# Antibody contacts on a bacterial four-helix bundle protein

## The target surface

The binder, an antibody Fv, covers two helices of a bacterial four-helix bundle protein, the loop joining them and the edge of a third helix. This surface mixes acidic side chains with lysines and exposed hydrophobic residues.

Target sequence: MKPHKKLNSWIKSFEFVKEIYLVTRQFPAEEKFGITSQIRRASVSVPVNIAKGAARKGLKEFIHFLHISLGSLSELDTLILLSKELNFITDKNFEQLIEKLDVIGKLIYGLIKNLESRLANQ

Starting design: VH: QVQLVQSGAEVKKPGASVKVSCKASGYNFTRYFLHWVRQAPGQGLEWMGRILPLGGLTKYAPRLQDRVTMTRDTSTSTVYMELSSLRSEDTAVYYCARGYSYEDNRSYWGQGTTVTVSS VL: DVVMTQSPLSLPVTLGQPASISCKSSQSVPPGYVNSDLNWFQQRPGQSPRRLIYEISKRSSGVPDRFSGSGSGTDFTLKISRVEAEDVGVYYCMQDTPTGHTFGQGTRLEIK

Backbone model:
Amino acid sequence: MKPHKKLNSWIKSFEFVKEIYLVTRQFPAEEKFGITSQIRRASVSVPVNIAKGAARKGLKEFIHFLHISLGSLSELDTLILLSKELNFITDKNFEQLIEKLDVIGKLIYGLIKNLESRLANQ
Amino acid sequence: QVQLVQSGAEVKKPGASVKVSCKASGYNFTRYFLHWVRQAPGQGLEWMGRILPLGGLTKYAPRLQDRVTMTRDTSTSTVYMELSSLRSEDTAVYYCARGYSYEDNRSYWGQGTTVTVSS
Amino acid sequence: DVVMTQSPLSLPVTLGQPASISCKSSQSVPPGYVNSDLNWFQQRPGQSPRRLIYEISKRSSGVPDRFSGSGSGTDFTLKISRVEAEDVGVYYCMQDTPTGHTFGQGTRLEIK
């Protein structure tokens, strides 16, 4: 099993991508190359950068890729809010997505703190 | 855990305004919508609108949009609903509610605030 | 724009007997979690409403299994398999759409 597949942050963010694809399936067709494309790309970036970081040899490099994933979570936060303001999703969709996004953020942040502690003990 | 606590009963005259508060606790206040729903005596529930405390982003029922204003104070985790140009038909119990929690599949409602509009 | 129509508006029931409440929406509720969600709320006398059912048929936490929801498209039903005394109150369907929430008129359930 690849090392990232044991991480809750990767597991949860991978499942989140599926949910983003399902929710955005109903977005207006004119958004295919607009917000639909942007939100899907940002969602994929989260687990992909966790995987890239976990494949690196050094803890500093892993932390670097985890910060890239956090940046993509910030992008998702903005795009989900925008999707709600544009009436593309229900209040329930918005709240469910935001709650899951916050869980993923906490998992990534906790992993970063663990790795920083290990670096400090070198 | 999640609690929504509303301000006390109000008695108003026609033409006045009323401002009802809803103090939230037990969750991340800024990240979830708070809704306002009212119920006239012997009548059903009427959705009035909602606010996202992050950014103060509102949506109002079309029937009420020119008389209702919703605001928030993030420092006290409190949402406000103000209804202007009161009429006798605005006599109702006013509820704040958090619509849906993913974790426990519940809705959370305040205790209700009675607003009476009479001459 | 969404209109939710409940029937009956008054429902007298004998204790221990089943009850059924109908809700029709002017706007279809598609399958899954997409653009709308069909809910049922209960309001006991003197209390705030509480959600019983979400996503047409799923019970909220703490709701007894004697409550069930069903339906599709525009036609939905709430059933109580065996009415108990604490079930007295008013029941509302509600549709959550991107533009807002709409409640049905309510069905008053009373014990004969």
């Amino acid at each position: 099993m690849k090392p990232h597949k044991k991480l809750n942050s990767w597991i949860k963010s991978f499942e989140f991508v599926k949910e983003i694809y399902l929710v955005t399936r109903q977005f207006p067709a004119e958004e295919k190359f607009g917000i639909t494309s942007q939100i899907r790309r940002a969602s994929v970036s989260v687990p992909v950068n966790i995987a890239k970081g976990a494949a690196r040899k050094g803890l500093k490099e892993f932390i670097h890729f985890l910060h890239i994933s956090l940046g993509s979570l910030s992008e998702l936060d903005t795009l989900i809010l925008l999707s709600k303001e544009l009436n593309f999703i229900t209040d329930k969709n918005f709240e469910q997505l935001i709650e899951k996004l916050d869980v993923i953020g906490k998992l990534i942040y906790g992993l970063i703190k663990n790795l920083e502690s290990r670096l400090a003990n070198q | 855990q999640v609690q929504l606590v509303q301000s006390g009963a109000e008695v108003k005259k026609p033409g006045a305004s009323v401002k009802v508060s809803c103090k939230a606790s037990g969750y991340n206040f800024t990240r979830y919508f708070l809704h306002w729903v009212r119920q006239a005596p012997g009548q059903g529930l009427e959705w009035m609108g909602r606010i996202l405390p992050l950014g103060g982003l509102t949506k109002y029922a079309p029937r009420l949009q020119d008389r209702v204003t919703m605001t928030r104070d993030t420092s006290t985790s409190t949402v406000y609903m103000e209804l202007s140009s009161l009429r006798s038909e605005d006599t109702a119990v006013y509820y704040c509610a958090r619509g849906y929690s993913y974790e426990d599949n519940r809705s959370y409602w305040g205790q209700g605030t009675t607003v009476t509009v009479s001459s | 724009d969404v209109v939710m129509t409940q029937s009956p508006l008054s429902l007298p029931v004998t204790l221990g007997q089943p009850a059924s409440i109908s809700c029709k929406s002017s706007q279809s509720v598609p399958p899954g979690y997409v653009n709308s969600d069909l809910n049922w709320f209960q309001q006991r006398p003197g209390q705030s409403p509480r959600r019983l059912i979400y996503e047409i048929s799923k019970r909220s936490s703490g709701v007894p299994d004697r409550f069930s929801g069903s339906g599709s498209g525009t036609d939905f039903t709430l059933k109580i398999s065996r009415v108990e005394a604490e079930d007295v109150g008013v029941y509302y369907c509600m549709q959550d759409t991107p533009t807002g929430h709409t409640f049905g008129q309510g069905t008053r359930l009373e014990i004969k």

Numbering is sequential along each chain, not by an antibody scheme. All structures and effects are computed predictions, not measurements. Each trial modifies the template, the best design so far.

## Charged contacts around target Lys92

Trial 1 combines heavy-chain Y100R with light-chain Y33V, E55N and P98L, and the expectation is that binding stays about the same. Arg100 loses tyrosine's hydrogen bond to target Gln96 and brings a like charge near target Lys92, while Asn55 gives up a salt bridge to that lysine. Val33 loses contact with target Glu19 and Leu22. Leu98 still rests on the target loop but drops a backbone hydrogen bond to its neighbour Lys84. These lost contacts appear dispensable, and the template is unchanged.

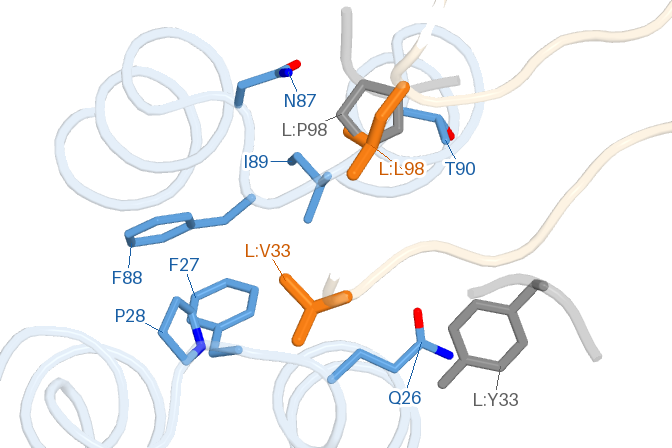
Light-chain P98L and Y33V near target Gln26, Asn87, Ile89 and Thr90, with old side chains gray, new ones orange and target residues blue. Dashes in these pictures mark polar contacts in a single prediction; a bond that most other predictions lack is treated as absent in the text.

In trial 2, binding under heavy-chain R31G and light-chain N35W, D37Q and H101N is predicted to be severely impaired. In the template, Arg31 forms salt bridges with target Asp77 and Asp102, Asp37 pairs with target Lys92, and His101 hydrogen-bonds to target Asp91; Asn35 only grazes the surface. The variant cannot be placed reliably, plausibly because several charge pairs vanish together.

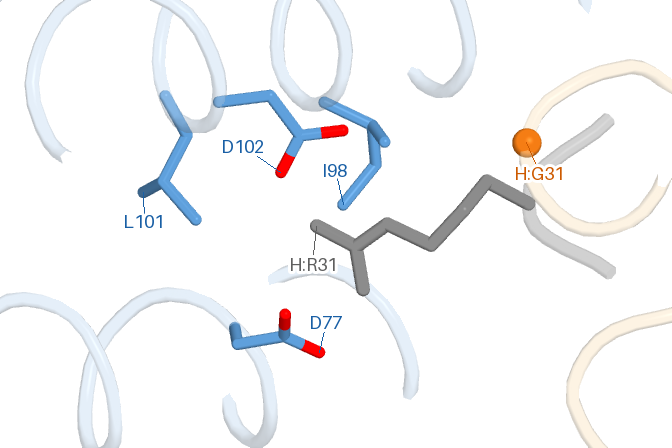
Heavy-chain R31G, overlaid on the template's pose, near target Asp77, Ile98 and Asp102.

## The patch around target Phe94

Trial 3, heavy-chain F33A with light-chain V34G, probably impairs binding greatly, according to the prediction. The template's Phe33 lies against target Lys84, Asp91, Phe94 and Glu95, and its Val34 against target Gln26. No dependable pose emerges for the variant. Both replacements remove nonpolar bulk and may leave gaps.

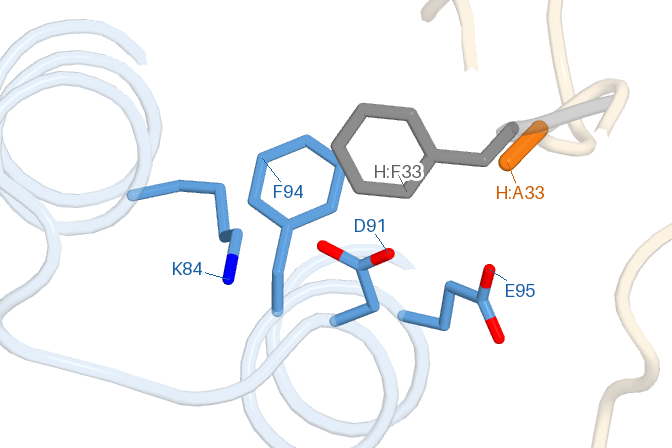
Heavy-chain F33A beside target Lys84, Asp91, Phe94 and Glu95.

With heavy-chain F33D and light-chain N35Q in trial 4, the binder's modelled hold loosens sharply. Its position becomes uncertain, but aspartate in place of the ring would face target Asp91 and Glu95. Repulsion and lost packing seem likelier causes than lengthening the binder's peripheral Asn35.

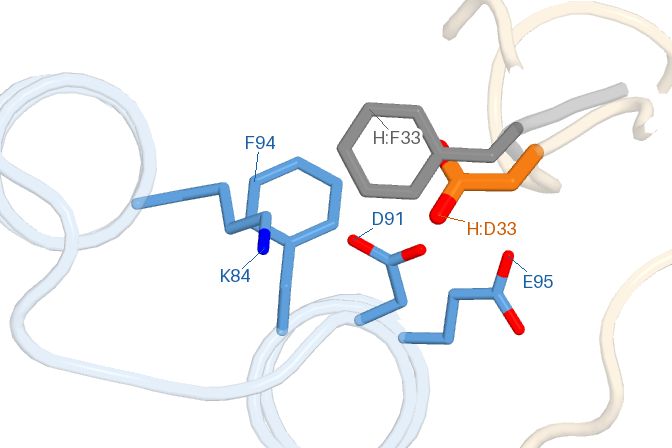
Heavy-chain F33D, overlaid on the template's pose, beside target Asp91, Phe94 and Glu95.

For heavy-chain R31G and F33M in trial 5, the expectation is much weaker binding. No reliable complex is modelled. Methionine keeps position 33 hydrophobic, but glycine removes Arg31's salt bridges and its contact with target Ile98, so methionine cannot be judged separately.

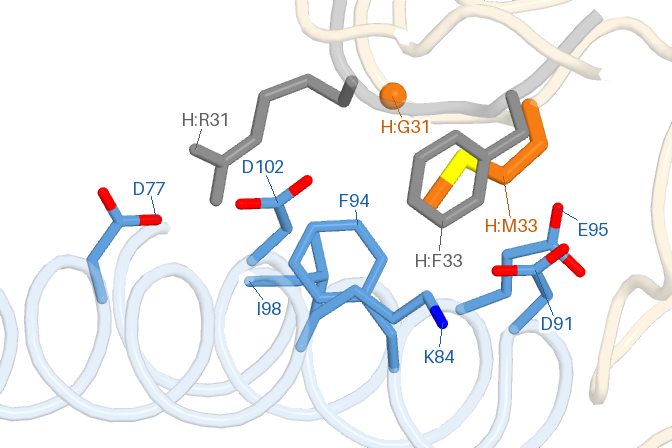
Heavy-chain F33M and R31G near target Asp77, Phe94, Ile98 and Asp102.

In trial 6, binding under heavy-chain L52D and light-chain N35S is predicted to be greatly impaired. The template's Leu52 sits against target Phe94, whereas its Asn35 merely brushes target Gln26 and Thr90. The variant has no trustworthy pose, perhaps because a charged aspartate is costly to bury against an aromatic ring. The starting design remains the template.

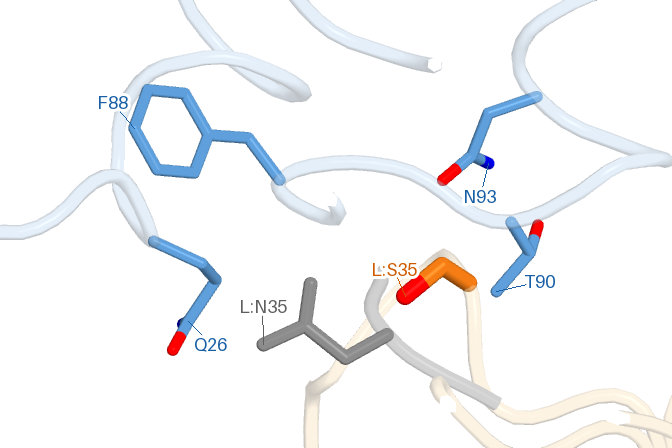
Light-chain N35S, overlaid on the template's pose, near target Gln26 and Thr90.

## The CDR-H3 and CDR-L1 loops

Trial 7 joins heavy-chain N28G and Y100R to light-chain Y33R and D37G, which probably weakens binding greatly, as modelled. Asn28 has no steady contact to lose, but both tyrosines touch the target and Asp37 pairs with target Lys92. The new arrangement is unresolved. Since trial 1 tolerates replacing both tyrosines, the lost Asp37 salt bridge is a reasonable suspect, though Arg33 may contribute.

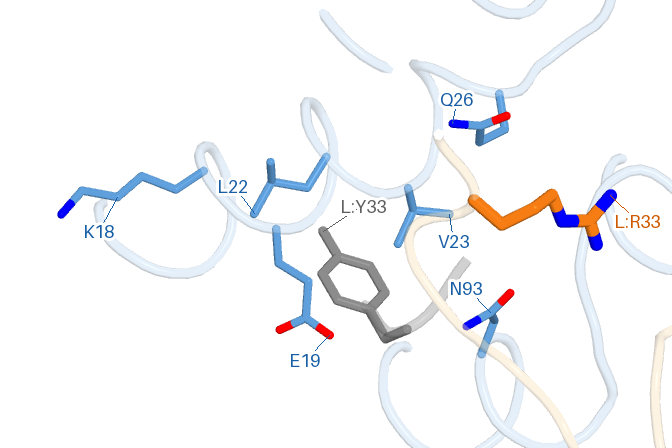
Light-chain Y33R, overlaid on the template's pose, near target Glu19, Leu22 and Gln26.

With heavy-chain L54D and Y100F in trial 8, the predicted hold tightens. Phe100 keeps tyrosine's packing against target Lys92, loses the contacts with target Gln96 and gains a backbone hydrogen bond to target Glu95. The ring therefore seems more useful than the hydroxyl. Position 54 makes no steady contact before or after, but its contribution cannot be excluded. Both replacements enter the template.

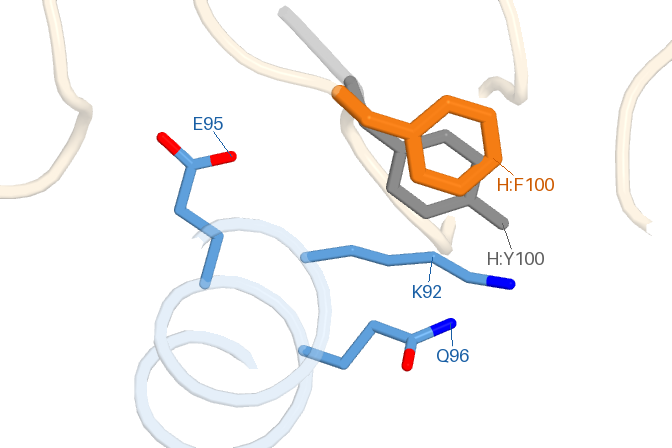
Heavy-chain Y100F beside target Lys92, Glu95 and Gln96.

Light-chain Y33F and V34L, in trial 9, are expected to strengthen binding. Tyr33 has no steady contact in this template, while Phe33 lightly touches target Lys92 and Asn93. Position 34 moves from target Val23 and Gln26 to Leu22, and heavy-chain Tyr102 loses contact with target Lys100. The longer leucine may fit this hydrophobic edge better, although neither replacement is tested alone. Both are carried forward.

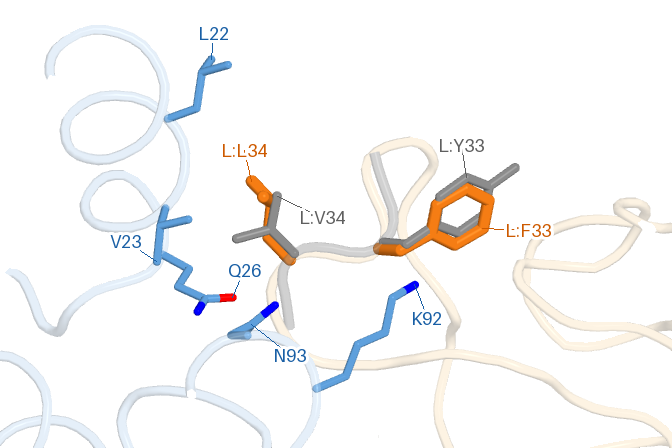
Light-chain V34L and Y33F near target Leu22, Val23, Gln26, Lys92 and Asn93.

## The target face from Leu81 to Glu99

In trial 10, computed binding under heavy-chain F33V, R50F and S101Y with light-chain S36R is severely impaired. Both serines have little or no target contact in the template. Valine shrinks the side chain facing target Phe94, and Phe50 cannot reproduce Arg50's salt bridge to target Asp91. Either loss could explain why no convincing pose is found.

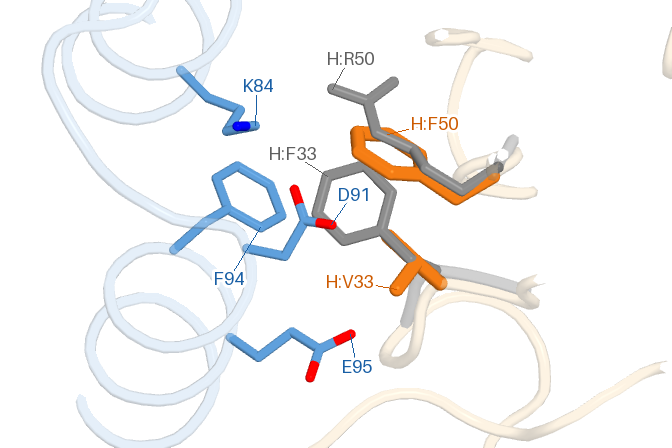
Heavy-chain F33V and R50F, overlaid on the template's pose, near target Lys84, Asp91 and Phe94.

Trial 11, heavy-chain F33Y, L57D and Y102L with light-chain L34N, probably impairs binding, judging by the prediction. Tyr33 adds a hydrogen bond to target Asp91, and Leu102 meets target Glu95 and Glu99. Asp57 trades packing against target Leu81 and Glu85 for a salt bridge to target Lys84, close to Glu85's like charge. Asn34 leaves target Leu22. The binder shifts, losing hydrogen bonds from heavy-chain Lys59 and light-chain His101, and the new contacts apparently do not compensate.

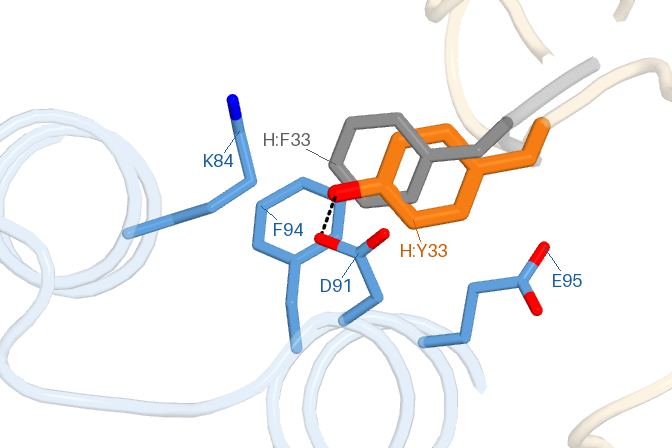
Heavy-chain F33Y beside target Asp91, Phe94 and Glu95.

With heavy-chain R50K, L57F and Y102N and light-chain D37K in trial 12, the modelled hold loosens greatly. Lys50 preserves the salt bridge to target Asp91, Phe57 keeps target Leu81 but loses Glu85, and position 102 remains marginal. Lys37 loses the pairing with target Lys92 and rests against target Thr90, making this charge reversal the likeliest cause.

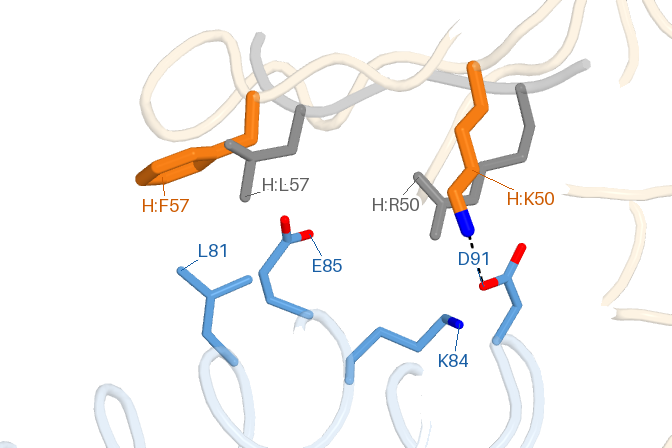
Heavy-chain R50K and L57F near target Leu81, Lys84, Glu85 and Asp91.

For heavy-chain Y32R, F33L, L57F and Y102F in trial 13, the expectation is essentially unchanged binding. Where the tyrosines only skim the target, Arg32 forms a salt bridge with target Glu99 and Phe102 lies against it. Leu33 retains phenylalanine's contacts except target Lys84, and Phe57 retains leucine's. The added contacts bring no net gain, so the template from trial 9 stays.

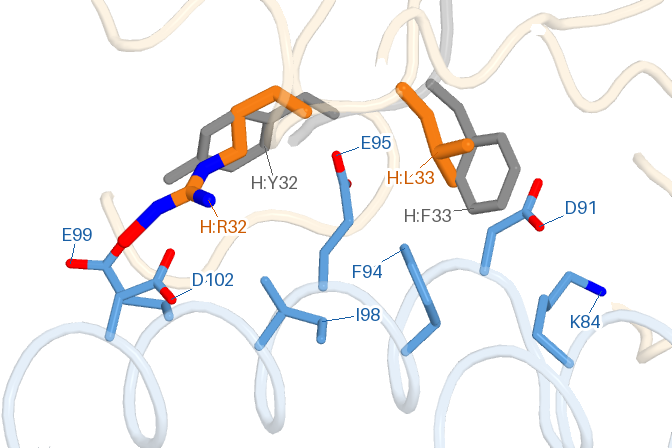
Heavy-chain F33L and Y32R near target Phe94, Glu95 and Glu99.

In trial 14, binding under heavy-chain F33L, G99L and S101N with light-chain G32N is predicted to improve. Leu33 again covers target Asp91, Phe94 and Glu95 without Lys84. Positions 99 and 101 have no steady contact before or after, and Asn32 just reaches target Gln26. In the light chain, His101 gains packing against target Asp91, Asp96 no longer sits near that like charge, and Asp37 loses packing against target Lys92. Reduced repulsion may help, but the contacts single out no replacement. All four join the template.

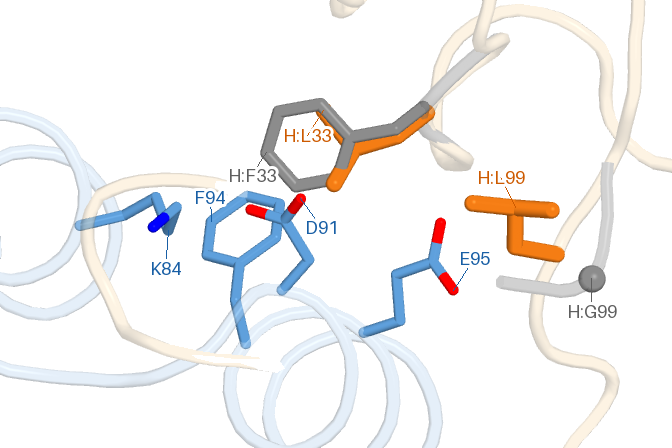
Heavy-chain F33L and G99L near target Asp91, Phe94 and Glu95.

Trial 15, heavy-chain G55L and E103R with light-chain F33Y and H101Y, probably weakens binding, as computed. Arg103 turns a like-charge approach to target Glu99 into a salt bridge, Tyr101 keeps histidine's contacts with target Asp91, and Leu55 and Tyr33 gain only glancing contacts. These changes do not explain the decline, and the template is retained.

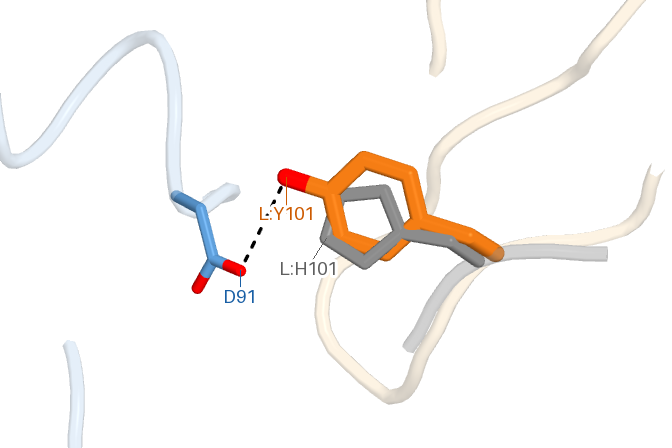
Light-chain H101Y beside target Asp91.

## The whole interface

The best design comes from trial 14 and is predicted to bind far better than the start, with a confidently modelled interface. It carries heavy-chain F33L, L54D, G99L, Y100F and S101N, and light-chain G32N, Y33F and V34L.

Final design: VH: QVQLVQSGAEVKKPGASVKVSCKASGYNFTRYLLHWVRQAPGQGLEWMGRILPDGGLTKYAPRLQDRVTMTRDTSTSTVYMELSSLRSEDTAVYYCARLFNYEDNRSYWGQGTTVTVSS VL: DVVMTQSPLSLPVTLGQPASISCKSSQSVPPNFLNSDLNWFQQRPGQSPRRLIYEISKRSSGVPDRFSGSGSGTDFTLKISRVEAEDVGVYYCMQDTPTGHTFGQGTRLEIK

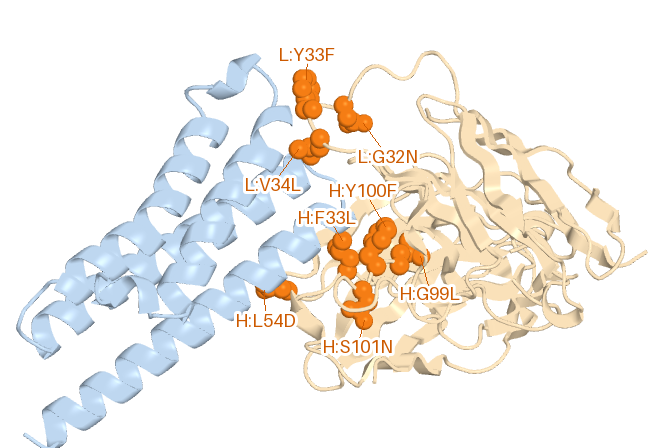
The final complex, with the target pale blue, the binder pale orange and side chains that differ from the start as orange spheres.

Because replacements come in groups, preferences at single positions are inferences. The predictions favor hydrophobic packing by the heavy chain: leucine or phenylalanine at 33 and leucine at 52 against target Phe94, a nonpolar residue at 57 against target Leu81, and phenylalanine at 100 against target Lys92. Light-chain Phe33 and Leu34 are favored together at the edge.

Around this packing, they favor matched polar partners: heavy-chain Arg31 for target Asp77 and Asp102, heavy-chain Arg50 and light-chain His101 for target Asp91, and light-chain Asp37 for target Lys92. Designs adding salt bridges to target Lys84 or Glu99 show no predicted gain. The predictions disfavor small or acidic residues at heavy-chain 33, aspartate at heavy-chain 52 or 57, and removing or reversing the charge at heavy-chain 31, heavy-chain 50 or light-chain 37.